Mutations in a minibinder against Hemolysin A

The target is Hemolysin A from Bacillota, possibly a single domain of it, with this sequence: MRLDSFITEKFNLKSRTYANRIIKDGLVSVDSKTVTQPSKEIIGTEVVELIKKEAFASFGGEKLKKAIEHFNISVTNKFCVDIGCSNGGFTDCLLKNGASKVIAVDVGECALPNELLCDSRVSFIKFNARNLSLDQTKNPADFVCLDCSFISLKLLLKPVCDVLKEGREAVLLIKPQFEVGKKALSKNGIVTDKKAEEFAVVSIEEFAKNIGFIICGITESPKKDTDKNTEYLLYVKKKTHAIC

Its site consists mostly of loops, with a few helix and strand residues. The binder, a 94-residue minibinder, meets it chiefly through helices 1 and 3.

The starting design is: GDDDEAEQAELMDLMQAALAEPNEASLQALLDMYRRIDQDPGDLAGFFMAQYGDFRSHLQERLDAAERRGASPEEIRALRRMIAASDALHRRRQ

Predicted complex (target, then binder):
């Protein structure tokens, strides 16, 4: 049996054409060796596996994908702002989900791959998100996503509120390791105290409510390594008549 | 905030500054902080360990992008040295 036919059945893939593409992309192993030949003969005794690879420019795209699916969010034909864009995982996810325009914001020089930077729907702004306002975005956004490291989310909630349309939605990463005090961190930098994690999350939720958000949901963010801190996807909506 | 909270915030600010403006000044500030962690690790070493994975990834993304756009030798050297110093501190703290 051809490898492409075999994996289509074994992994319940959507088509043999899709299977062919992922084999050529190097996403399949046979007996622990990568095989790029879709016609490779498989007799059924081989160990055939899908090599997990990020579906987006960075792993960040998998985080936003989970939020979109879990919370049933639509960004189709929406103007979006991606705060903390880094190499473009969230931006790529927004485009793949039908966003009409994305403003990607990062404090550092642009790290977006050329494929994203050349997309006519994407604009990049080097800017400190602490100070982000409509002066940068020009128009209020239909949707905001945020994944920022090395800063408390509390410092970014007002900027999110300022650039988001009333009644519209945002997805924000809570990273407890940036919110807890040093006593809540292990020698290896893990927040293992469940009470400390819960306090960090509740504190952010209360701060967001005070700024002008409604808490619509929260779920765990996917992570590459089980040795990393758990992070949370916070789903919020800007109140109508919120005073930011 | 007491003095311990100020030190954690200082490390996060230095990491943000390194990503925003990778140059000799931000590199030196980061190295000075890493020497303080080596001399008196306390809880700040744990905070560094929590940040290391994300920081290392962001530095690498910046370096890759800097090389693509032909950034200055100073920027590229600063990023490479920041990665090397962060990797070295991480190995010492494991």
């Amino acid at each position: 049996m051809r490898l492409d036919s075999f994996i289509t059945e074994k992994f319940n893939l959507k088509s043999r054409t899709y299977a062919n593409r992922i084999i050529k992309d190097g996403l399949v192993s046979v007996d622990s060796k990568t095989v790029t030949q879709p016609s490779k003969e498989i007799i059924g005794t081989e160990v055939v596996e899908l090599i997990k690879k990020e579906a987006f420019a960075s792993f960040g795209g998998e985080k936003l994908k989970k939020a979109i699916e879990h919370f049933n969010i639509s960004v189709t034909n929406k103007f979006c702002v991606d705060i903390g864009c880094s190499n473009g995982g969230f931006t790529d996810c927004l485009l793949k989900n039908g966003a009409s325009k994305v403003i990607a914001v990062d404090v550092g020089e642009c790290a977006l791959p050329n494929e994203l930077l050349c997309d006519s729907r994407v604009s990049f702004i080097k800017f400190n998100a602490r100070n982000l306002s409509l002066d940068q975005t020009k128009n209020p956004a239909d949707f905001v996503c945020l994944d920022c490291s090395f800063i408390s989310l509390k410092l970014l909630l007002k900027p999110v509120c300022d650039v988001l349309k009333e009644g519209r939605e945002a997805v924000l990463l809570i990273k407890p390791q940036f919110e807890v005090g040093k006593k809540a961190l292990s020698k290896n930098g893990i927040v293992t105290d469940k009470k400390a994690e819960e306090f960090a999350v509740v504190s952010i939720e209360e701060f967001a409510k005070n700024i002008g958000f409604i808490i619509c949901g929260i779920t765990e963010s996917p992570k590459k390594d089980t040795d990393k801190n758990t992070e949370y996807l916070l789903y919020v909506k800007k109140k109508t008549h919120a005073i930011c | 905030g007491d003095d311990d909270e100020a030190e954690q915030a200082e490390l996060m600010d230095l990491m943000q500054a390194a990503l925003a403006e990778p140059n000799e000044a931000s590199l030196q500030a980061l190295l000075d902080m890493y020497r303080r962690i080596d001399q008196d690790p306390g809880d700040l070493a744990g905070f560094f360990m929590a940040q290391y994975g994300d920081f290392r990834s962001h530095l690498q993304e910046r370096l890759d992008a800097a090389e693509r756009r032909g950034a200055s030798p100073e920027e590229i050297r600063a990023l490479r040295r920041m990665i090397a110093a962060s990797d070295a501190l991480h190995r010492r703290r494991q």

Every structure and every verdict on binding here comes from computation, and none from measurement.

Variant 1. Problem: Binder Met12, in helix 1, rests against target Phe150, Ile151 and Phe178. Will tryptophan in place of Met12 let the binder engage the target more strongly? Solution: No, about as strongly, by prediction, so the start remains the running best. Tryptophan touches the same residues, while binder Gln16 trades packing against target Phe150 for a hydrogen bond to its backbone. This hydrophobic patch seems to accept a large ring without rewarding it.

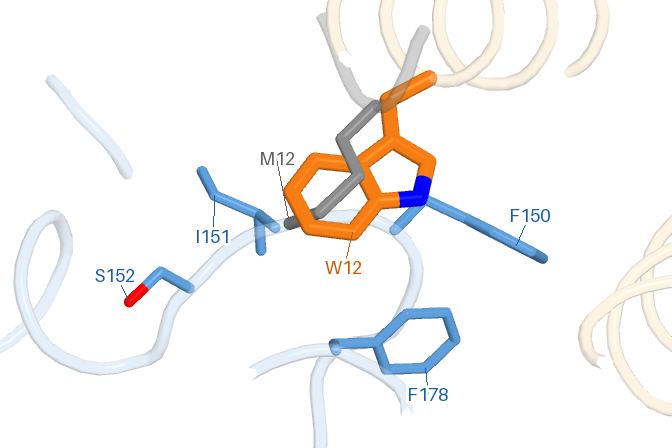
Tryptophan in place of binder Met12, with the old side chain gray, the new one orange, and target Phe150, Ile151 and Phe178 blue. The close-ups each come from a single predicted structure, whose polar contacts are dashed; the text goes by what most predictions agree on, which may be fewer bonds.

Variant 2. Problem: Binder His58, in helix 3, lies against target Phe150. Relative to the running best, does lysine in place of His58 make a tighter or a looser binder? Solution: Neither; predicted affinity is about level. Lysine only grazes target Ser86, Ser149 and Phe150, which suggests that the histidine's packing contributes little.

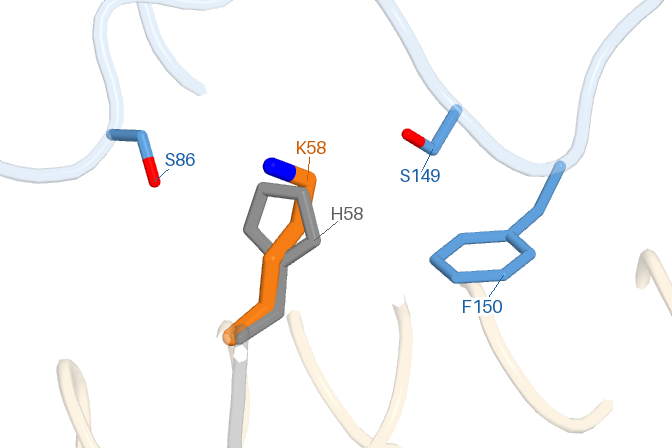
Lysine in place of binder His58, with target Ser86, Ser149 and Phe150.

Variant 3. Problem: Binder Arg68, in helix 3, hydrogen-bonds to the backbone of target Ala111 and Leu112. Glutamine in place of Arg68: good idea or bad idea for binding? Solution: Neither, really. Modelled binding holds steady. Glutamine gives up those bonds and merely brushes target Asn114. Water may satisfy that loop's backbone about as well as arginine does.

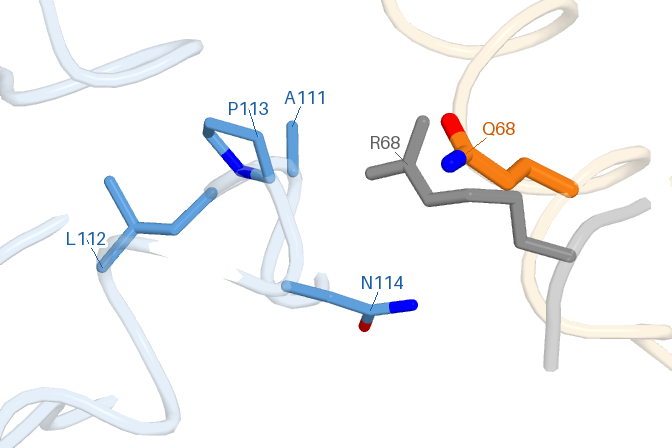
Glutamine in place of binder Arg68, with target Ala111, Leu112 and Asn114.

Variant 4. Problem: Binder Met12 contacts target Phe150, Ile151 and Phe178. Rank tyrosine in place of Met12 against the running best: which binds more strongly? Solution: Neither; they look equivalent in the prediction. Tyrosine keeps both phenylalanines but loses Ile151, so that contact appears dispensable, at least with an aromatic ring here.

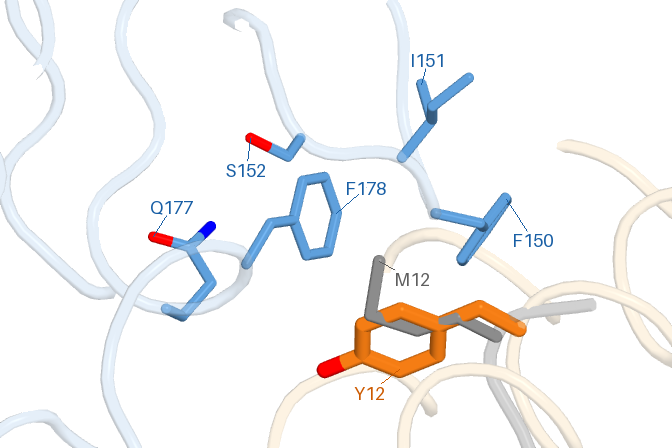
Tyrosine in place of binder Met12, with target Phe150, Ile151 and Phe178.

Variant 5. Problem: Binder Gly46, in helix 3, shares a backbone-to-backbone hydrogen bond with target Gly189. Would you call alanine in place of Gly46 a gain or a loss for binding? Solution: A predicted gain, and Ala46 is carried forward in the new running best. The hydrogen bond gives way to faint contact with target Leu185, Ser186, Lys187 and Gly189, and binder Asp43 gains a salt bridge to target Lys182. That bridge also appears in variants 3 and 4 without benefit, so a likelier reason is that alanine steadies the helix better than flexible glycine.

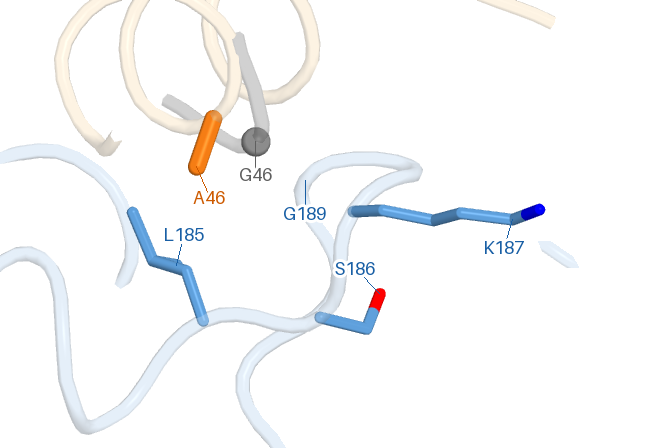
Alanine in place of binder Gly46, with target Leu185, Ser186, Lys187 and Gly189.

Variant 6. Problem: Binder Ala20, at the end of helix 1, sits against target Val107, and its backbone hydrogen-bonds to target Lys126. Will valine in place of Ala20 strengthen the binder's hold? Solution: No, the predicted hold is far weaker, and alanine stays. Valine keeps both contacts, but the salt bridges from binder Glu21 to target Lys126 and from binder Asp43 to target Lys182 disappear. A branched side chain, bulkier and less suited to a helix, may shift how the binder sits.

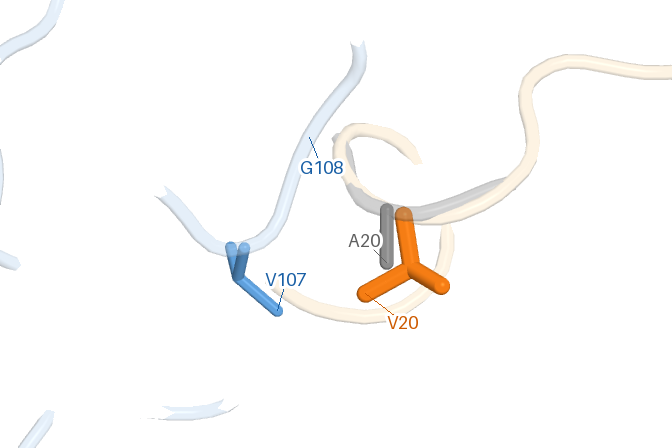
Valine in place of binder Ala20, with target Val107 and Gly108.

Variant 7. Problem: Binder Met49, in helix 3, lies along target Lys187 and Asn188. With aspartate in place of Met49, is binding tighter or looser than in the running best? Solution: Much looser, as computed. Aspartate touches Lys187 without forming a salt bridge and loses Asn188. A short, charged side chain probably covers this loop poorly and sheds water with little in return.

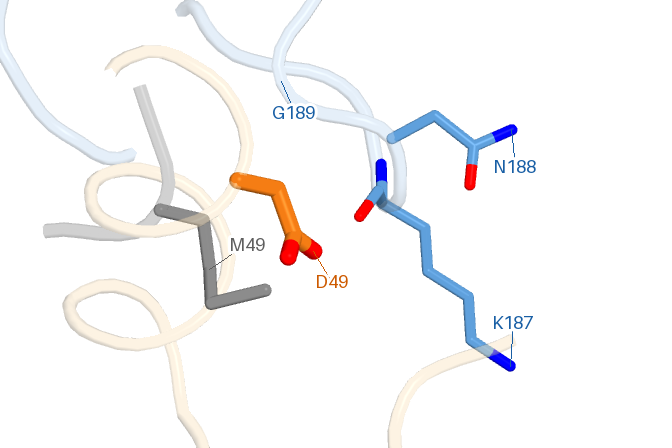
Aspartate in place of binder Met49, with target Lys187, Asn188 and Gly189.

Variant 8. Problem: Binder Asp43, in helix 3, leans on target Lys182 and forms a salt bridge with it. Is glutamate in place of Asp43 a good idea or a bad one? Solution: Neither; expected binding hardly moves. Glutamate preserves both the packing and the bridge, presumably because the flexible lysine can meet an acid of either length.

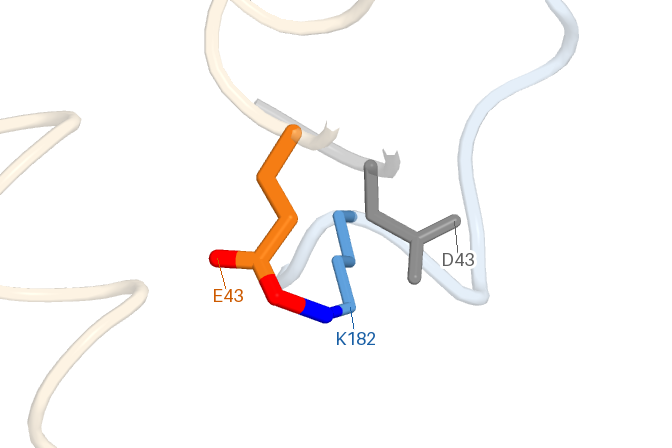
Glutamate in place of binder Asp43, with target Lys182.

Variant 9. Problem: Binder His58 touches target Phe150. Which binds more strongly, the variant with serine in place of His58 or the running best? Solution: Neither; they are predicted to be comparable. Serine scarcely reaches Phe150. Other binder residues surround that ring, which may explain why a small side chain suffices here.

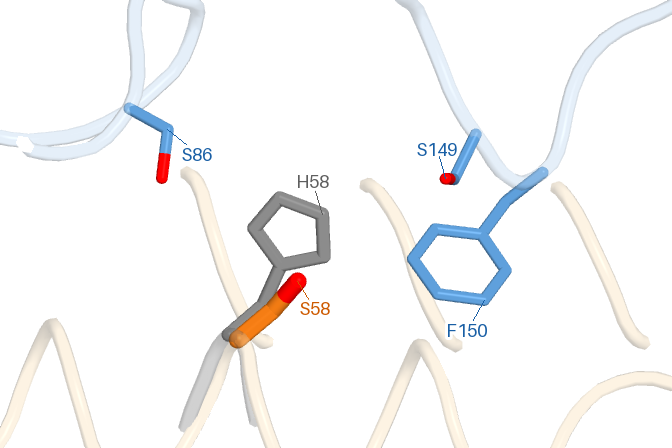
Serine in place of binder His58, with target Ser86, Ser149 and Phe150.

Variant 10. Problem: Binder Phe47, in helix 3, packs against target Gly181, Lys182 and Leu185. In your view, is histidine in place of Phe47 a gain or a loss? Solution: A gain in modelled binding, and His47 joins Ala46 in the running best. Histidine keeps the same partners, and binder Ala46 settles onto target Leu185. Binder Gln8 gains a hydrogen bond to the backbone of target Phe178, while binder Asp4 exchanges its salt bridge with target Lys182 for a bond to that residue's backbone. A smaller, more polar ring may let this stretch of the target fit more closely.

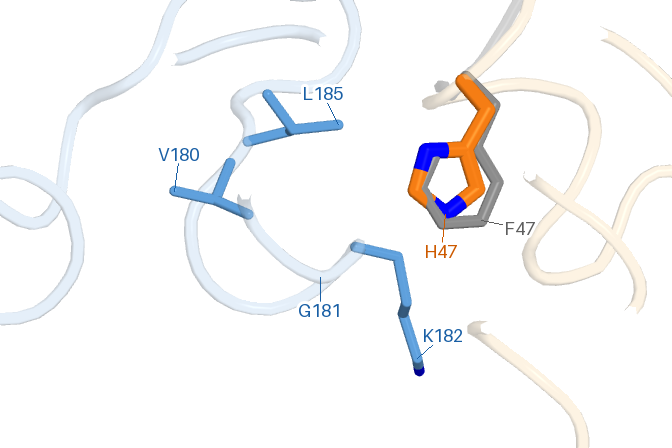
Histidine in place of binder Phe47, with target Gly181, Lys182 and Leu185.

Variant 11. Problem: Binder Gln8, in helix 1, now hydrogen-bonds to the backbone of target Phe178 and Val180. Will tryptophan in place of Gln8 let the binder engage more strongly? Solution: No, less strongly, by prediction. Tryptophan replaces those bonds with packing against target Gln177, Phe178 and Leu185. Binder Ala46 loses target Leu185 and binder His47 loses target Gly181, so the bulky ring may be crowding out its neighbours.

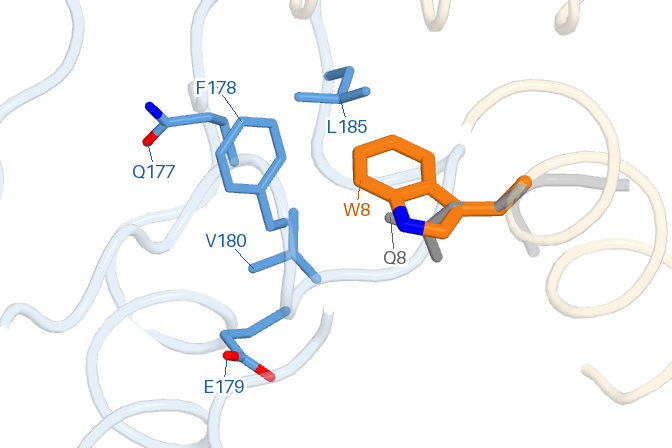
Tryptophan in place of binder Gln8, with target Gln177, Phe178, Val180 and Leu185.

Variant 12. Problem: Binder Gln8 bonds to the target backbone at Phe178 and Val180. Relative to the running best, is the variant with methionine in place of Gln8 tighter or looser? Solution: Neither; computed affinity is similar, and glutamine stays. Methionine lies against target Phe178 and Glu179. Its packing may offset the lost hydrogen bonds, and its slender chain, unlike tryptophan, leaves the contacts of binder Ala46 and His47 intact.

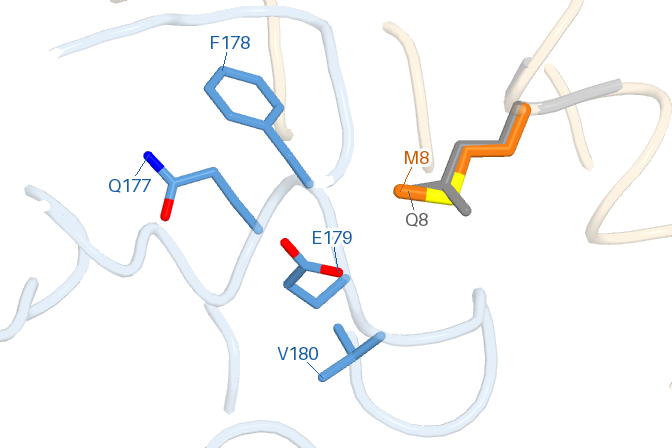
Methionine in place of binder Gln8, with target Phe178, Glu179 and Val180.

Variant 13. Problem: Binder His47 nestles against target Gly181, Lys182 and Leu185. Methionine in place of His47: good idea or bad idea? Solution: Bad idea; predicted binding drops. Methionine retains only Lys182, and binder Ala46 slips off target Leu185, although binder Asp4 regains its salt bridge. A flexible chain seems to support this stretch less well than histidine's compact ring.

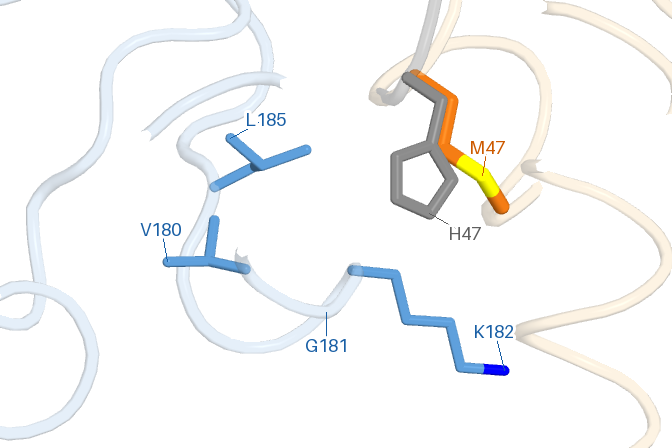
Methionine in place of binder His47, with target Gly181, Lys182 and Leu185.

Variant 14. Problem: Binder Glu61, in helix 3, hydrogen-bonds to target Ser86 and Asn87 and rests on the latter. How does asparagine in place of Glu61 rank against the running best? Solution: They look equivalent in modelled binding. Asparagine keeps the bond to Ser86 and the packing against Asn87, so neither the charge nor the bond to Asn87 seems essential.

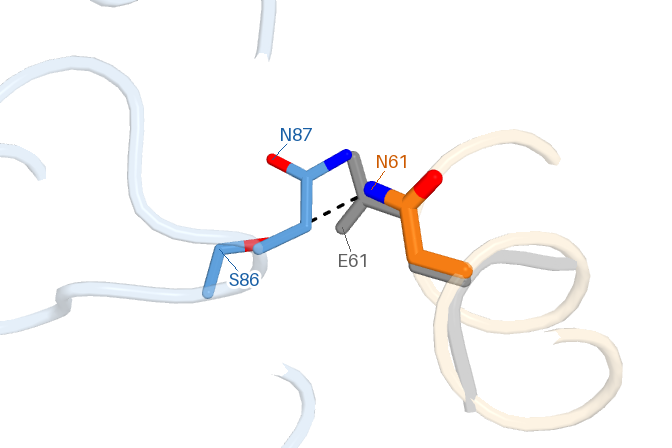
Asparagine in place of binder Glu61, with target Ser86 and Asn87.

Variant 15. Problem: Binder Asp64, in helix 3, has no lasting contact with the target. Would you judge lysine in place of Asp64 a gain or a loss? Solution: Seemingly neither; the prediction is a wash. Lysine finds no stable partner either, which probably explains why reversing the charge matters so little.

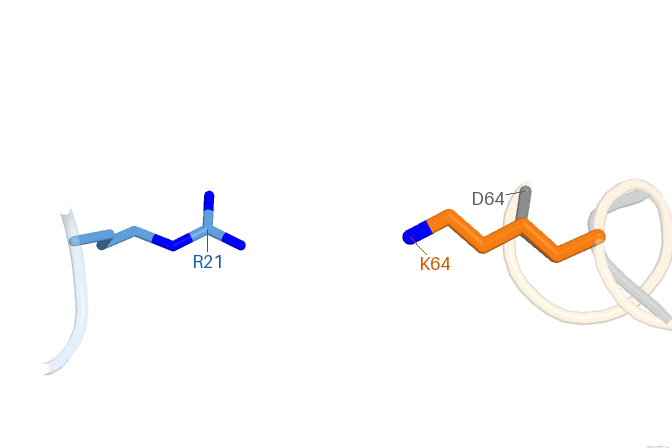
Lysine in place of binder Asp64, with target Arg21.

Variant 16. Problem: Binder Met12 still spans target Phe150, Ile151 and Phe178. Will leucine in place of Met12 make the binder engage more strongly? Solution: No, it is expected to bind less strongly. Leucine keeps both phenylalanines and loses Ile151, but tyrosine does so too without harm. Here binder Gln51 also leaves target Phe150, and binder Asp54 moves its hydrogen bond from target Ser149 to Gln177. Leucine's shorter, branched shape may fill the patch less well and unsettle nearby contacts.

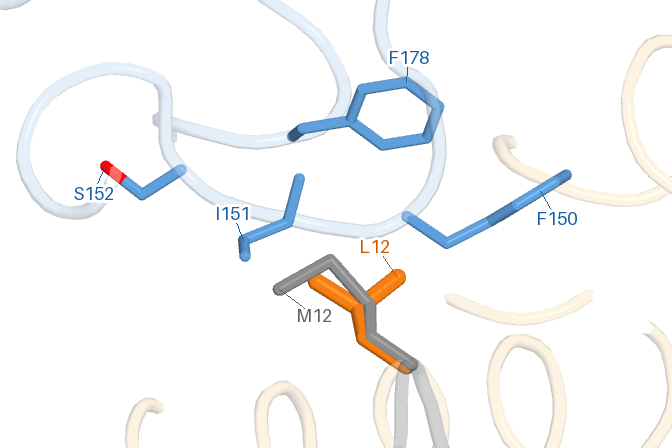
Leucine in place of binder Met12, with target Phe150, Ile151 and Phe178.

Variant 17. Problem: Binder His58 sits on target Phe150. Does aspartate in place of His58 give a tighter or a looser binder than the running best? Solution: Neither; predicted affinity is much the same. Aspartate only skims target Ser86, Ser149 and Phe150, and binder Asp54 loses its bond to Ser149. As with lysine and serine, the position appears largely indifferent to size and charge.

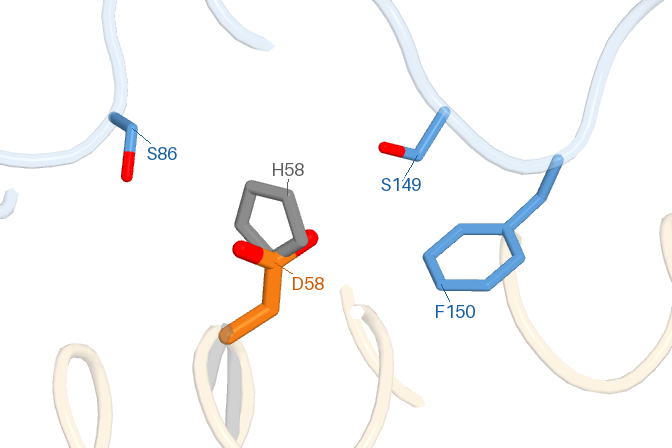
Aspartate in place of binder His58, with target Ser86, Ser149 and Phe150.

The best design overall is variant 10, which carries two mutations, alanine in place of Gly46 and histidine in place of Phe47. It is predicted to bind far better than the start, and its interface is modelled with confidence.

Its sequence is: GDDDEAEQAELMDLMQAALAEPNEASLQALLDMYRRIDQDPGDLAAHFMAQYGDFRSHLQERLDAAERRGASPEEIRALRRMIAASDALHRRRQ

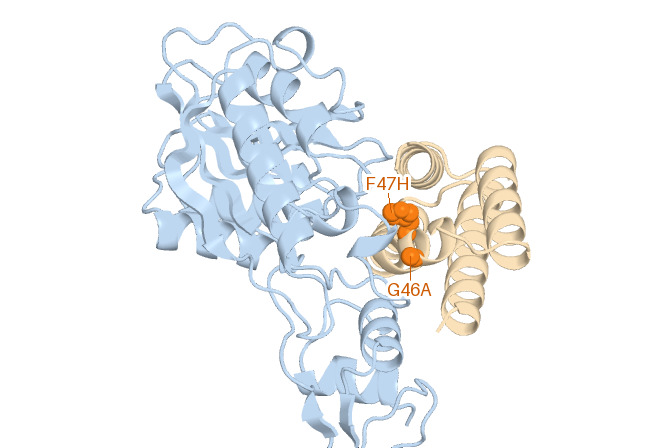
The whole final complex, with the target pale blue, the binder pale orange, and the side chains of binder Ala46 and His47 as orange spheres.

What does this target want from a binder? The predictions favor cover for target Phe150, Ile151 and Phe178, with methionine or a large aromatic residue at binder position 12. Binder Met15, Leu19, Gln51, Asp54 and Phe55 also surround target Phe150, though no variant tests them. Along the target stretch from Gly181 to Gly189, the favored binder residues are helix-friendly alanine at 46, compact histidine at 47 and long, uncharged methionine at 49. Either acid serves at 43, and a slender glutamine or methionine at 8. Against target Val107, the small alanine at binder position 20 is preferred.

Binder positions 58, 61, 64 and 68 tolerate the mutations tried, without improving. The predictions argue against tryptophan at 8, leucine at 12 and methionine at 47, and most strongly against valine at 20 and aspartate at 49.